A phenylalanine on a loop marks this site on the coenzyme Q-binding COQ10 START domain-containing protein from Bangiaceae. Leucines share its loop, and a neighboring helix carries both nonpolar and charged side chains. All structures and binding outcomes here come from computer prediction, not from experiment.

Target sequence: MVKFSKTLHVAASRSRCFELLRDWSRASSWDPAIVESTKVPGQPTDAFGVGTKWNIQFQPSPDSKPMSVDYTTTTYDAGEAGTKSILGFTGNATFVRSIDTLEMTDAPGANGVPGTDVSYTADVRLRYLLAPFSFTLQGKMDDMAEPAMEGLQKFCDKNLV

Starting binder, 86 residues: NLSDEEKDKRFIRFIKRMAARFLKLLRKVLKGASPSEIEAIKNAADFQIDLFESLVKKNASDKIKDELLDFLDDFKDKVDEIIAEN

The two are predicted to dock like this:
């Protein structure tokens, strides 16, 4: 199992961050390794809660074939005022599983400016034939994590600040 | 404390052991595999080889890096050969 964690600050309220980040059809707008992201057809346009399904076309390098990863929203907690908001997504491909968690905590700035700390955690492992070699993921994840988190920062700033 | 030469030798042995273990598992899963399963296994193998290459590039000393990448090139040819036999 390979883990990654990063915290970002967004100058917007926690509820606005939650409402933006629950929509994983927009993941290709912030992660440069995601070439296409969609809500699986046949689901209500306004459905974002637990059980909502997304398809992510993941291409970590331009020379590789895109990998189709099927995500499901597995944690959906908007949180009460003064608490955390939590979004969890579980992704499956034939040989890869990922658990992605976003925790959003109120972090107002000076003079009452709204603010949120967004903590992104990914827990990734290889499956079946590849499972014994999961440790080999670490280098690739380290290379992809910083561009993805820079993209997430920019995406949040553009849409919420 | 391990010398740089001993660290290098241990890393070479480690990569070669992981590659050998992968070939053993590859042969096992190819037995009785359908054409669609063989294609999925080929894609998985290509993905794993890329990960071994990344591991070598990040962790091998400059002294042994080219040797190990050459080894992984030969390893890729062997993986392709085994898949083609099925």
């Amino acid at each position: 199992m390979v883990k990654f964690s990063k915290t970002l600050h967004v100058a917007a309220s926690r509820s606005r961050c939650f409402e933006l980040l629950r929509d994983w059809s927009r993941a290709s707008s912030w992660d440069p390794a995601i070439v296409e992201s969609t809500k699986v057809p046949g689901q209500p346009t306004d459905a974002f809660g637990v059980g909502t399904k997304w398809n992510i076309q993941f291409q970590p390098s331009p020379d590789s074939k895109p990998m189709s990863v099927d995500y499901t929203t597995t944690t959906y907690d908007a949180g009460e005022a003064g608490t955390k908001s939590i979004l969890g997504f579980t992704g499956n491909a034939t040989f890869v599983r990922s658990i992605d968690t976003l925790e959003m905590t109120d972090a107002p700035g000076a003079n009452g400016v709204p603010g949120t700390d967004v903590s992104y955690t990914a827990d990734v492992r290889l499956r079946y034939l590849l499972a014994p070699f999961s440790f080999t993921l670490q280098g690739k994840m380290d290379d992809m994590a910083e561009p993805a988190m820079e993209g997430l920062q920019k995406f949040c700033d553009k849409n919420l600040v | 404390n391990l010398s740089d030469e001993e660290k290098d030798k241990r890393f070479i042995r480690f990569i070669k052991r992981m590659a050998a273990r992968f070939l053993k598992l590859l042969r096992k899963v190819l037995k009785g595999a359908s054409p669609s399963e063989i294609e999925a296994i080929k894609n998985a193998a290509d993905f794993q080889i890329d990960l071994f290459e990344s591991l070598v590039k990040k962790n091998a000393s400059d002294k042994i890096k080219d040797e190990l990448l050459d080894f992984l090139d030969d390893f890729k040819d062997k993986v392709d050969e085994i898949i083609a036999e099925n």

The binder's first helix lies against the target's Leu129, Phe133 and Phe135, while its second spans Phe95 to Asp143. Mutations are always in the binder, and the residues they contact belong to the target. Each design is made from, and compared with, the template, meaning the best design so far.

## Histidine at 52

Problem: What does F52H do in the second helix?

Solution: It ranks far worse and is dropped. Phe52 packs against the target's Phe133 and Thr136, whereas the histidine design has no reliable pose. A smaller, polar ring probably suits this nonpolar contact poorly.

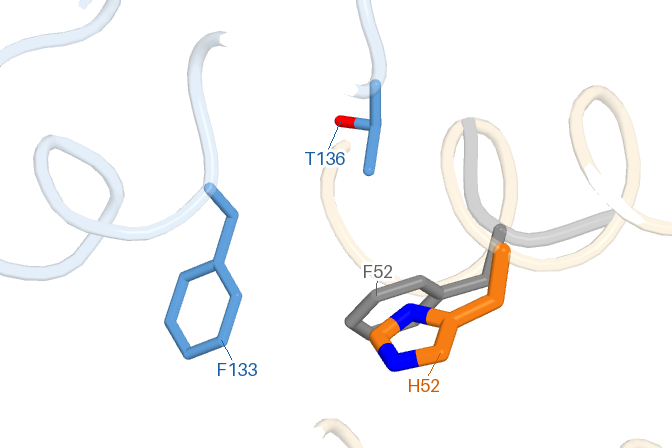
F52H overlaid on the template's pose near Phe133 and Thr136, with the old side chain gray, the new orange and target residues blue. Only one of the repeated predictions is pictured each time, with dashes for its possible hydrogen bonds; the description keeps to bonds found in a majority of the models.

## Isoleucine at 14

Problem: How does F14I fare in the first helix?

Solution: Predicted affinity is lower, so Phe14 stays. Its ring rests on the target's Phe135, while isoleucine meets Phe133 in a different pose. The aromatic pairing may help set the binder's orientation.

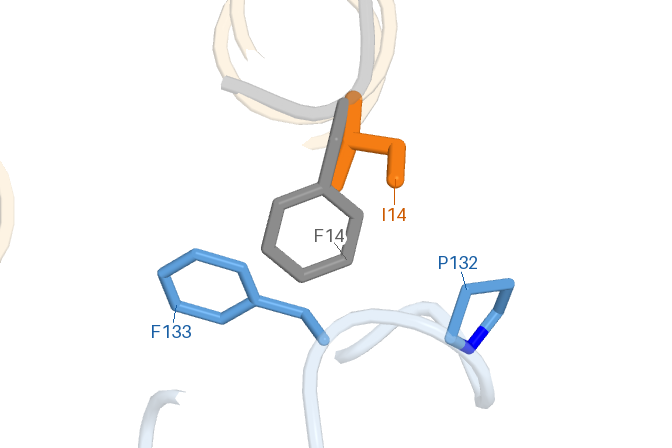
F14I near Pro132 and Phe133, with the old binder overlaid on the new pose.

## Smaller residues at 25 and 29

Problem: What follows from L25S/V29A?

Solution: The design ranks level with the template, which stands. Ser25 only grazes the target's Leu129 and Phe133, where leucine packed on Phe133, and Ala29 keeps valine's contact with Leu129. Bulk seems dispensable at this end of the first helix.

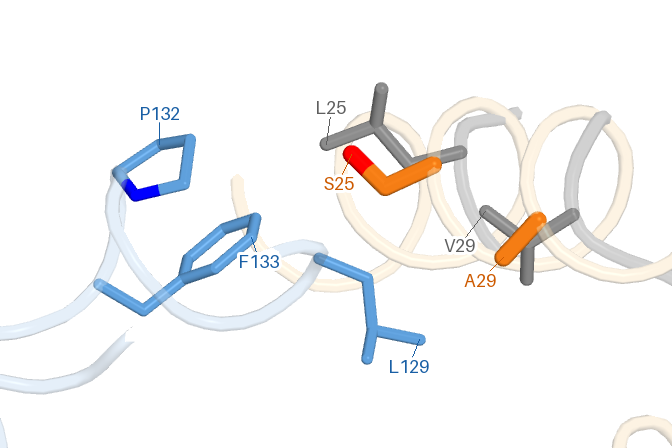
L25S/V29A beside Leu129, Pro132 and Phe133.

## Arginine at 48

Problem: What is the effect of Q48R?

Solution: It scores far below the template, and no dependable pose emerges. Gln48, which stays, lies against the target's Leu130 and Phe133 and hydrogen-bonds to Thr136. A longer, charged side chain is probably hard to house in these largely nonpolar surroundings.

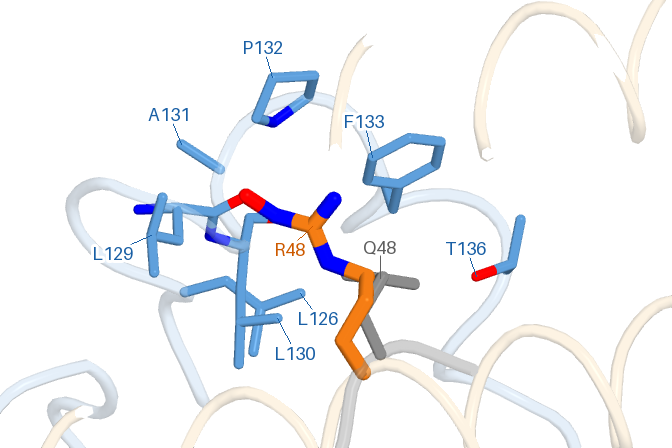
Q48R near Leu130, Phe133 and Thr136.

## Hydroxyls at 47 and 51

Problem: How does F47Y/L51T compare?

Solution: The pair is computed to be strongly unfavorable and is discarded. Phe47 contacts the target's Met67, Val96 and Leu126, and Leu51 contacts Thr136, Leu137 and Lys140. The variant cannot be placed with confidence. Both mutations add polarity to nonpolar packing, so either could be responsible.

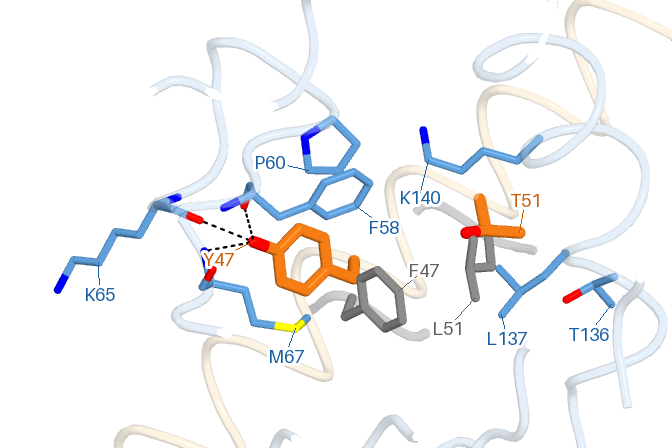
F47Y/L51T among Phe58, Met67, Thr136, Leu137 and Lys140.

## Tyrosine at 55

Problem: What happens with L55Y?

Solution: It ranks better and becomes the template. Leucine merely brushes the target's Phe135 and Thr136, but tyrosine packs on both, probably because its broad ring reaches farther. The binder's Phe47 also gains contact with Pro60.

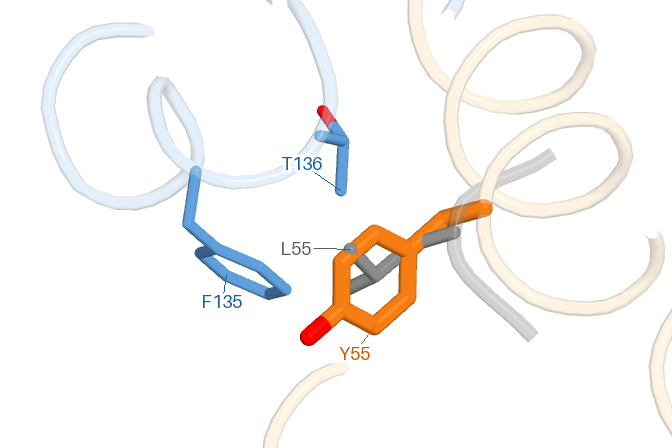
L55Y next to Phe135 and Thr136.

## Asparagine at 54

Problem: How does S54N fare one position away?

Solution: Predicted affinity is higher, and the mutation is kept. Serine hardly reaches the target's Lys140. Asparagine packs against it and hydrogen-bonds to both its backbone and Asp143. An amide, able to donate and accept hydrogen bonds, seems well matched to this polar stretch.

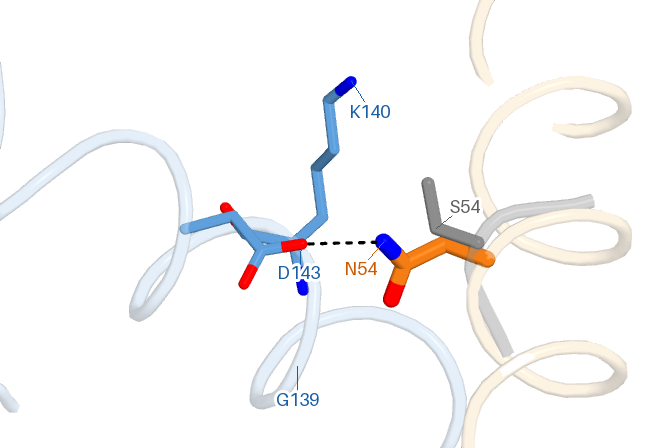
S54N beside Gly139, Lys140 and Asp143.

## Aspartate at 54

Problem: What does N54D do?

Solution: It ranks lower, so Asn54 remains. Aspartate has a similar shape but loses the hydrogen bonds and sets a negative charge near the target's Asp143, which probably repels it. The binder also loses Ile41's contact with Phe95 and Asp50's salt bridge to Lys140.

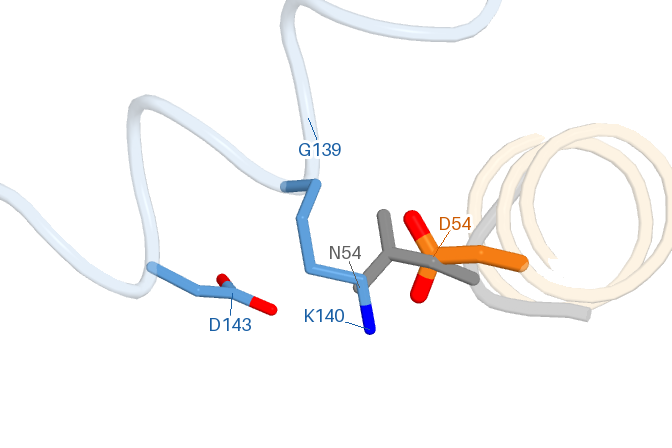
N54D with Gly139, Lys140 and Asp143.

## Positions 25 and 50

Problem: Where does L25M/D50A rank?

Solution: It ranks worse and is set aside. Met25 extends leucine's contact with the target's Phe133 to Leu129 and Pro132, while Ala50 gives up the salt bridge to Lys140. That loss is a plausible cause, though neither mutation is tested alone and the binder's Ile41 also leaves Phe95.

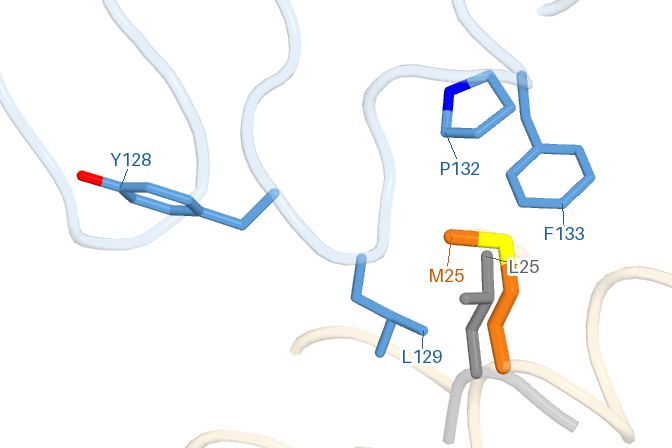
L25M near Tyr128, Leu129, Pro132 and Phe133.

## Positions 25 and 40

Problem: What comes of L25V/A40E?

Solution: Predicted affinity is about the same, and the template is unchanged. Val25 contacts the target's Leu129 instead of Phe133, and Glu40 hydrogen-bonds to Thr94, where alanine simply packed. The binder's Ile41 loses Phe95. These effects may be small, or they may cancel.

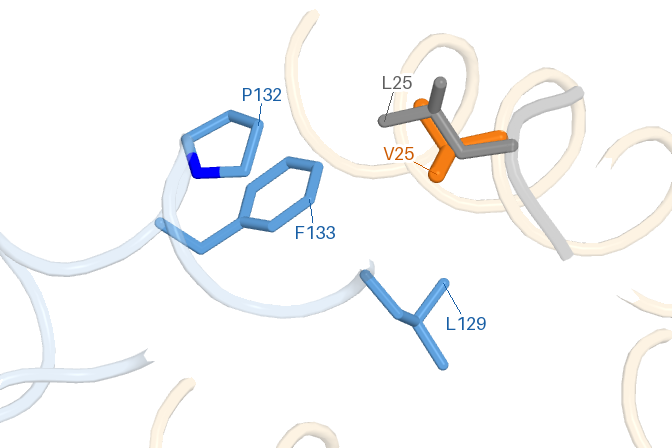
L25V near Leu129, Pro132 and Phe133.

## Serine at 22

Problem: How does F22S compare?

Solution: It scores far below the template, without a trustworthy pose, so Phe22 stays. That ring lies against the target's Leu129 and Phe133. Small, polar serine presumably leaves a gap against this hydrophobic loop.

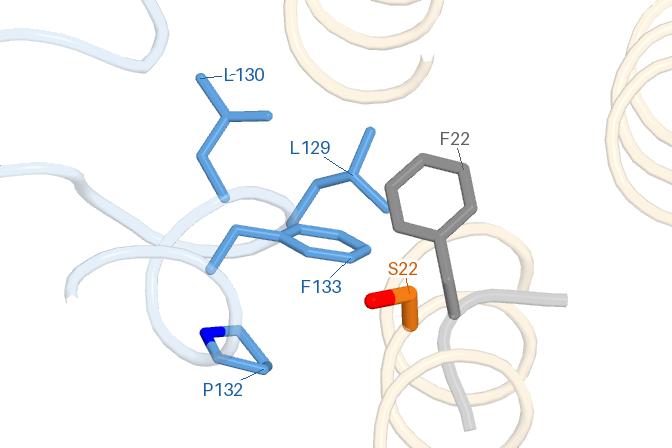
F22S facing Leu129, Leu130, Pro132 and Phe133.

## Phenylalanine at 55

Problem: What does Y55F show?

Solution: The two designs rank alike, and Tyr55 is retained. Both rings pack on the target's Phe135 and Thr136, suggesting that tyrosine's hydroxyl contributes little.

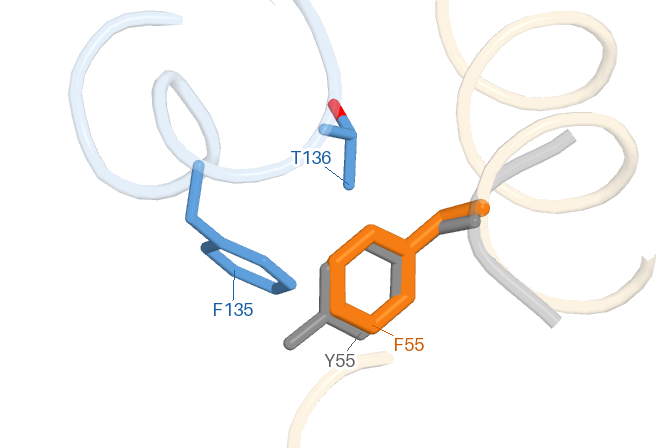
Y55F against Phe135 and Thr136.

## Positions 43 and 47

Problem: What is the result of N43Y/F47M?

Solution: The pair is computed to be unfavorable and is not kept. Tyr43 packs on the target's Lys65 and Met67, where asparagine just skimmed Lys65. Met47 holds Val96 but loses phenylalanine's contacts with Pro60 and Met67. The missing ring may matter, but the mutations are not separated, and other contacts shift, including loss of the binder's salt bridge from Asp50 to Lys140.

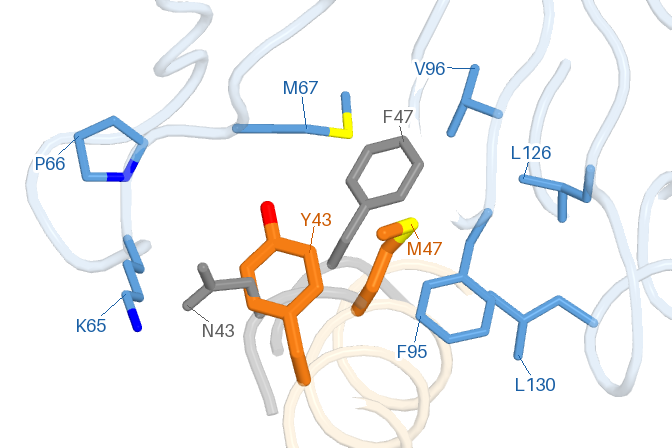
N43Y/F47M near Lys65, Met67 and Val96.

## Tyrosine at 18

Problem: How does M18Y fare in the first helix?

Solution: The ranking is essentially unchanged, so Met18 stays. Both side chains pack on the target's Phe133 and Phe135, and a flexible nonpolar chain apparently serves as well as a ring.

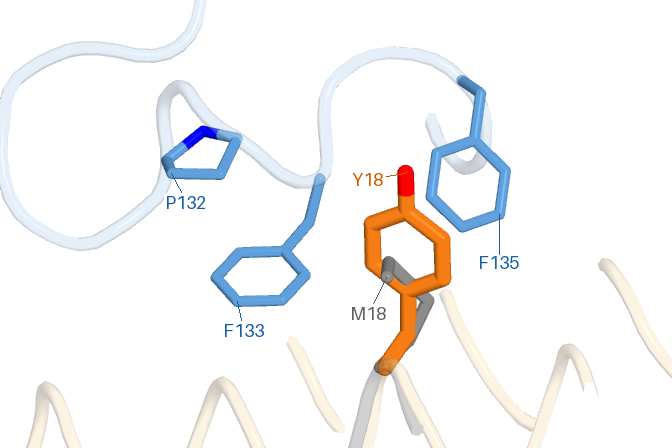
M18Y with Pro132, Phe133 and Phe135.

## Positions 40 and 42

Problem: What does A40V/K42E do early in the second helix?

Solution: It scores above the template and replaces it. Val40 adds the target's Phe95 to alanine's contact with Thr94. Glu42 forms a salt bridge with Lys65, where lysine had no lasting partner. The binder's Asn43 also gains a hydrogen bond to the Pro66 backbone, and its Phe47 reaches Phe58. Added packing and charge pairing may both help.

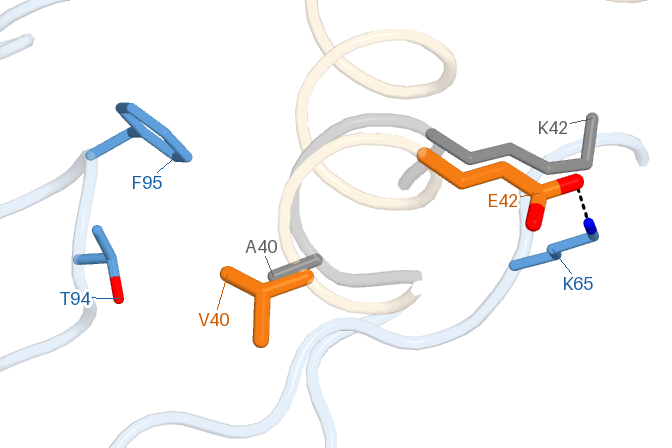
A40V/K42E beside Lys65, Thr94 and Phe95.

## Tyrosine at 42

Problem: What follows from E42Y?

Solution: It is computed to be neutral, and Glu42 carries on. Tyrosine trades the salt bridge for packing against the target's Lys65, which the binder's Asn43 now contacts too. The charge pair therefore looks replaceable.

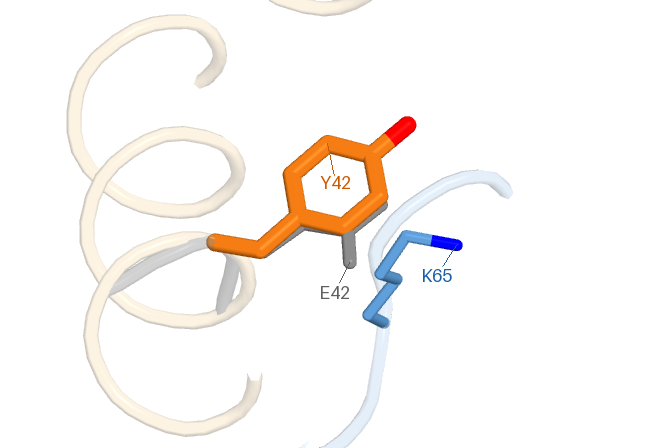
E42Y next to Lys65.

## Methionine at 55

Problem: How does Y55M compare?

Solution: Predicted affinity is far lower, so Tyr55 stays. Methionine keeps the target's Phe135 but loses Thr136, and the binder's Ile41, Glu42 and Asn43 lose their contacts with Phe95, Lys65 and Pro66. A ring at 55 may help seat the whole helix.

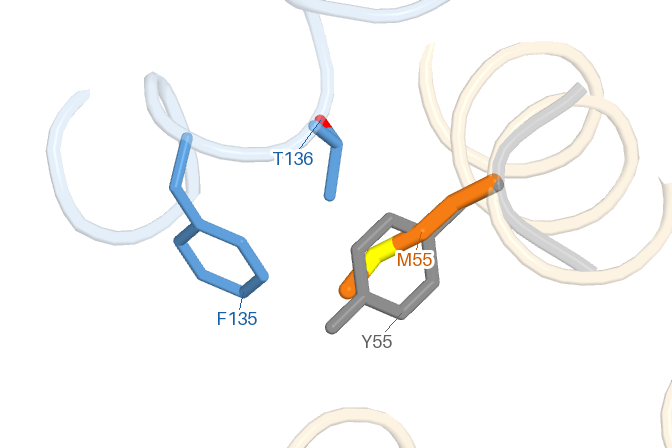
Y55M near Phe135 and Thr136.

## Positions 48 and 55

Problem: Where does Q48L/Y55S rank?

Solution: It ranks far lower and is dropped. Leu48 contacts the target's Phe95 and Leu126, giving up glutamine's packing on Leu130 and Phe133 and its hydrogen bond to Thr136. Ser55 keeps Thr136 but loses Phe135. The binder's Phe22 and Val29 also leave Leu129, and its Leu25 leaves Phe133. Either mutation could drive the drop.

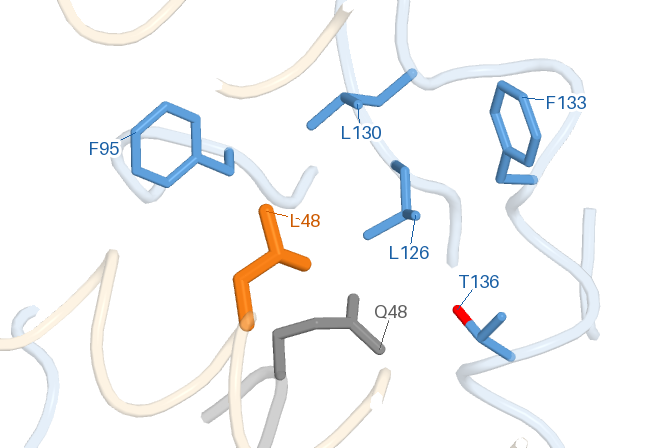
Q48L among Phe95, Leu126, Leu130, Phe133 and Thr136.

## What the target wants

The best design carries A40V/K42E/S54N/L55Y and ranks far better than the start, with a confidently predicted interface.

Final binder: NLSDEEKDKRFIRFIKRMAARFLKLLRKVLKGASPSEIEVIENAADFQIDLFENYVKKNASDKIKDELLDFLDDFKDKVDEIIAEN

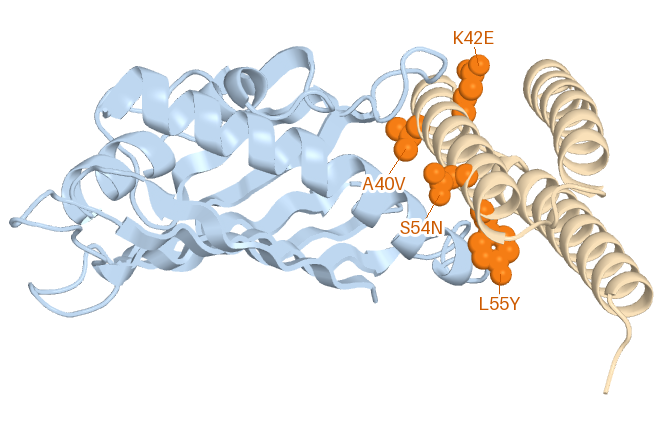
The final complex, with the target pale blue, the binder pale orange and side chains that differ from the start as orange spheres.

The predictions favor aromatic cover for the target's Phe133 and Phe135, supplied by the binder's Phe14, Phe22, Phe52 and a tyrosine or phenylalanine at 55. They also favor keeping the binder's nonpolar Phe47 and Leu51, although these are only mutated in pairs.

Neutral amides suit the hydrogen-bonding positions in the models: the binder's Gln48 for the target's Thr136, and its Asn54 for Lys140 and Asp143. The binder's Asp50 may be worth keeping opposite Lys140. Valine at 40 is favored together with glutamate at 42, where tyrosine does about as well. Positions 18, 25 and 29 appear more forgiving.

The predictions argue against small or polar replacements for the rings at 22 and 52, isoleucine at 14, arginine at 48, methionine at 55, and a negative charge at 54 facing the target's Asp143.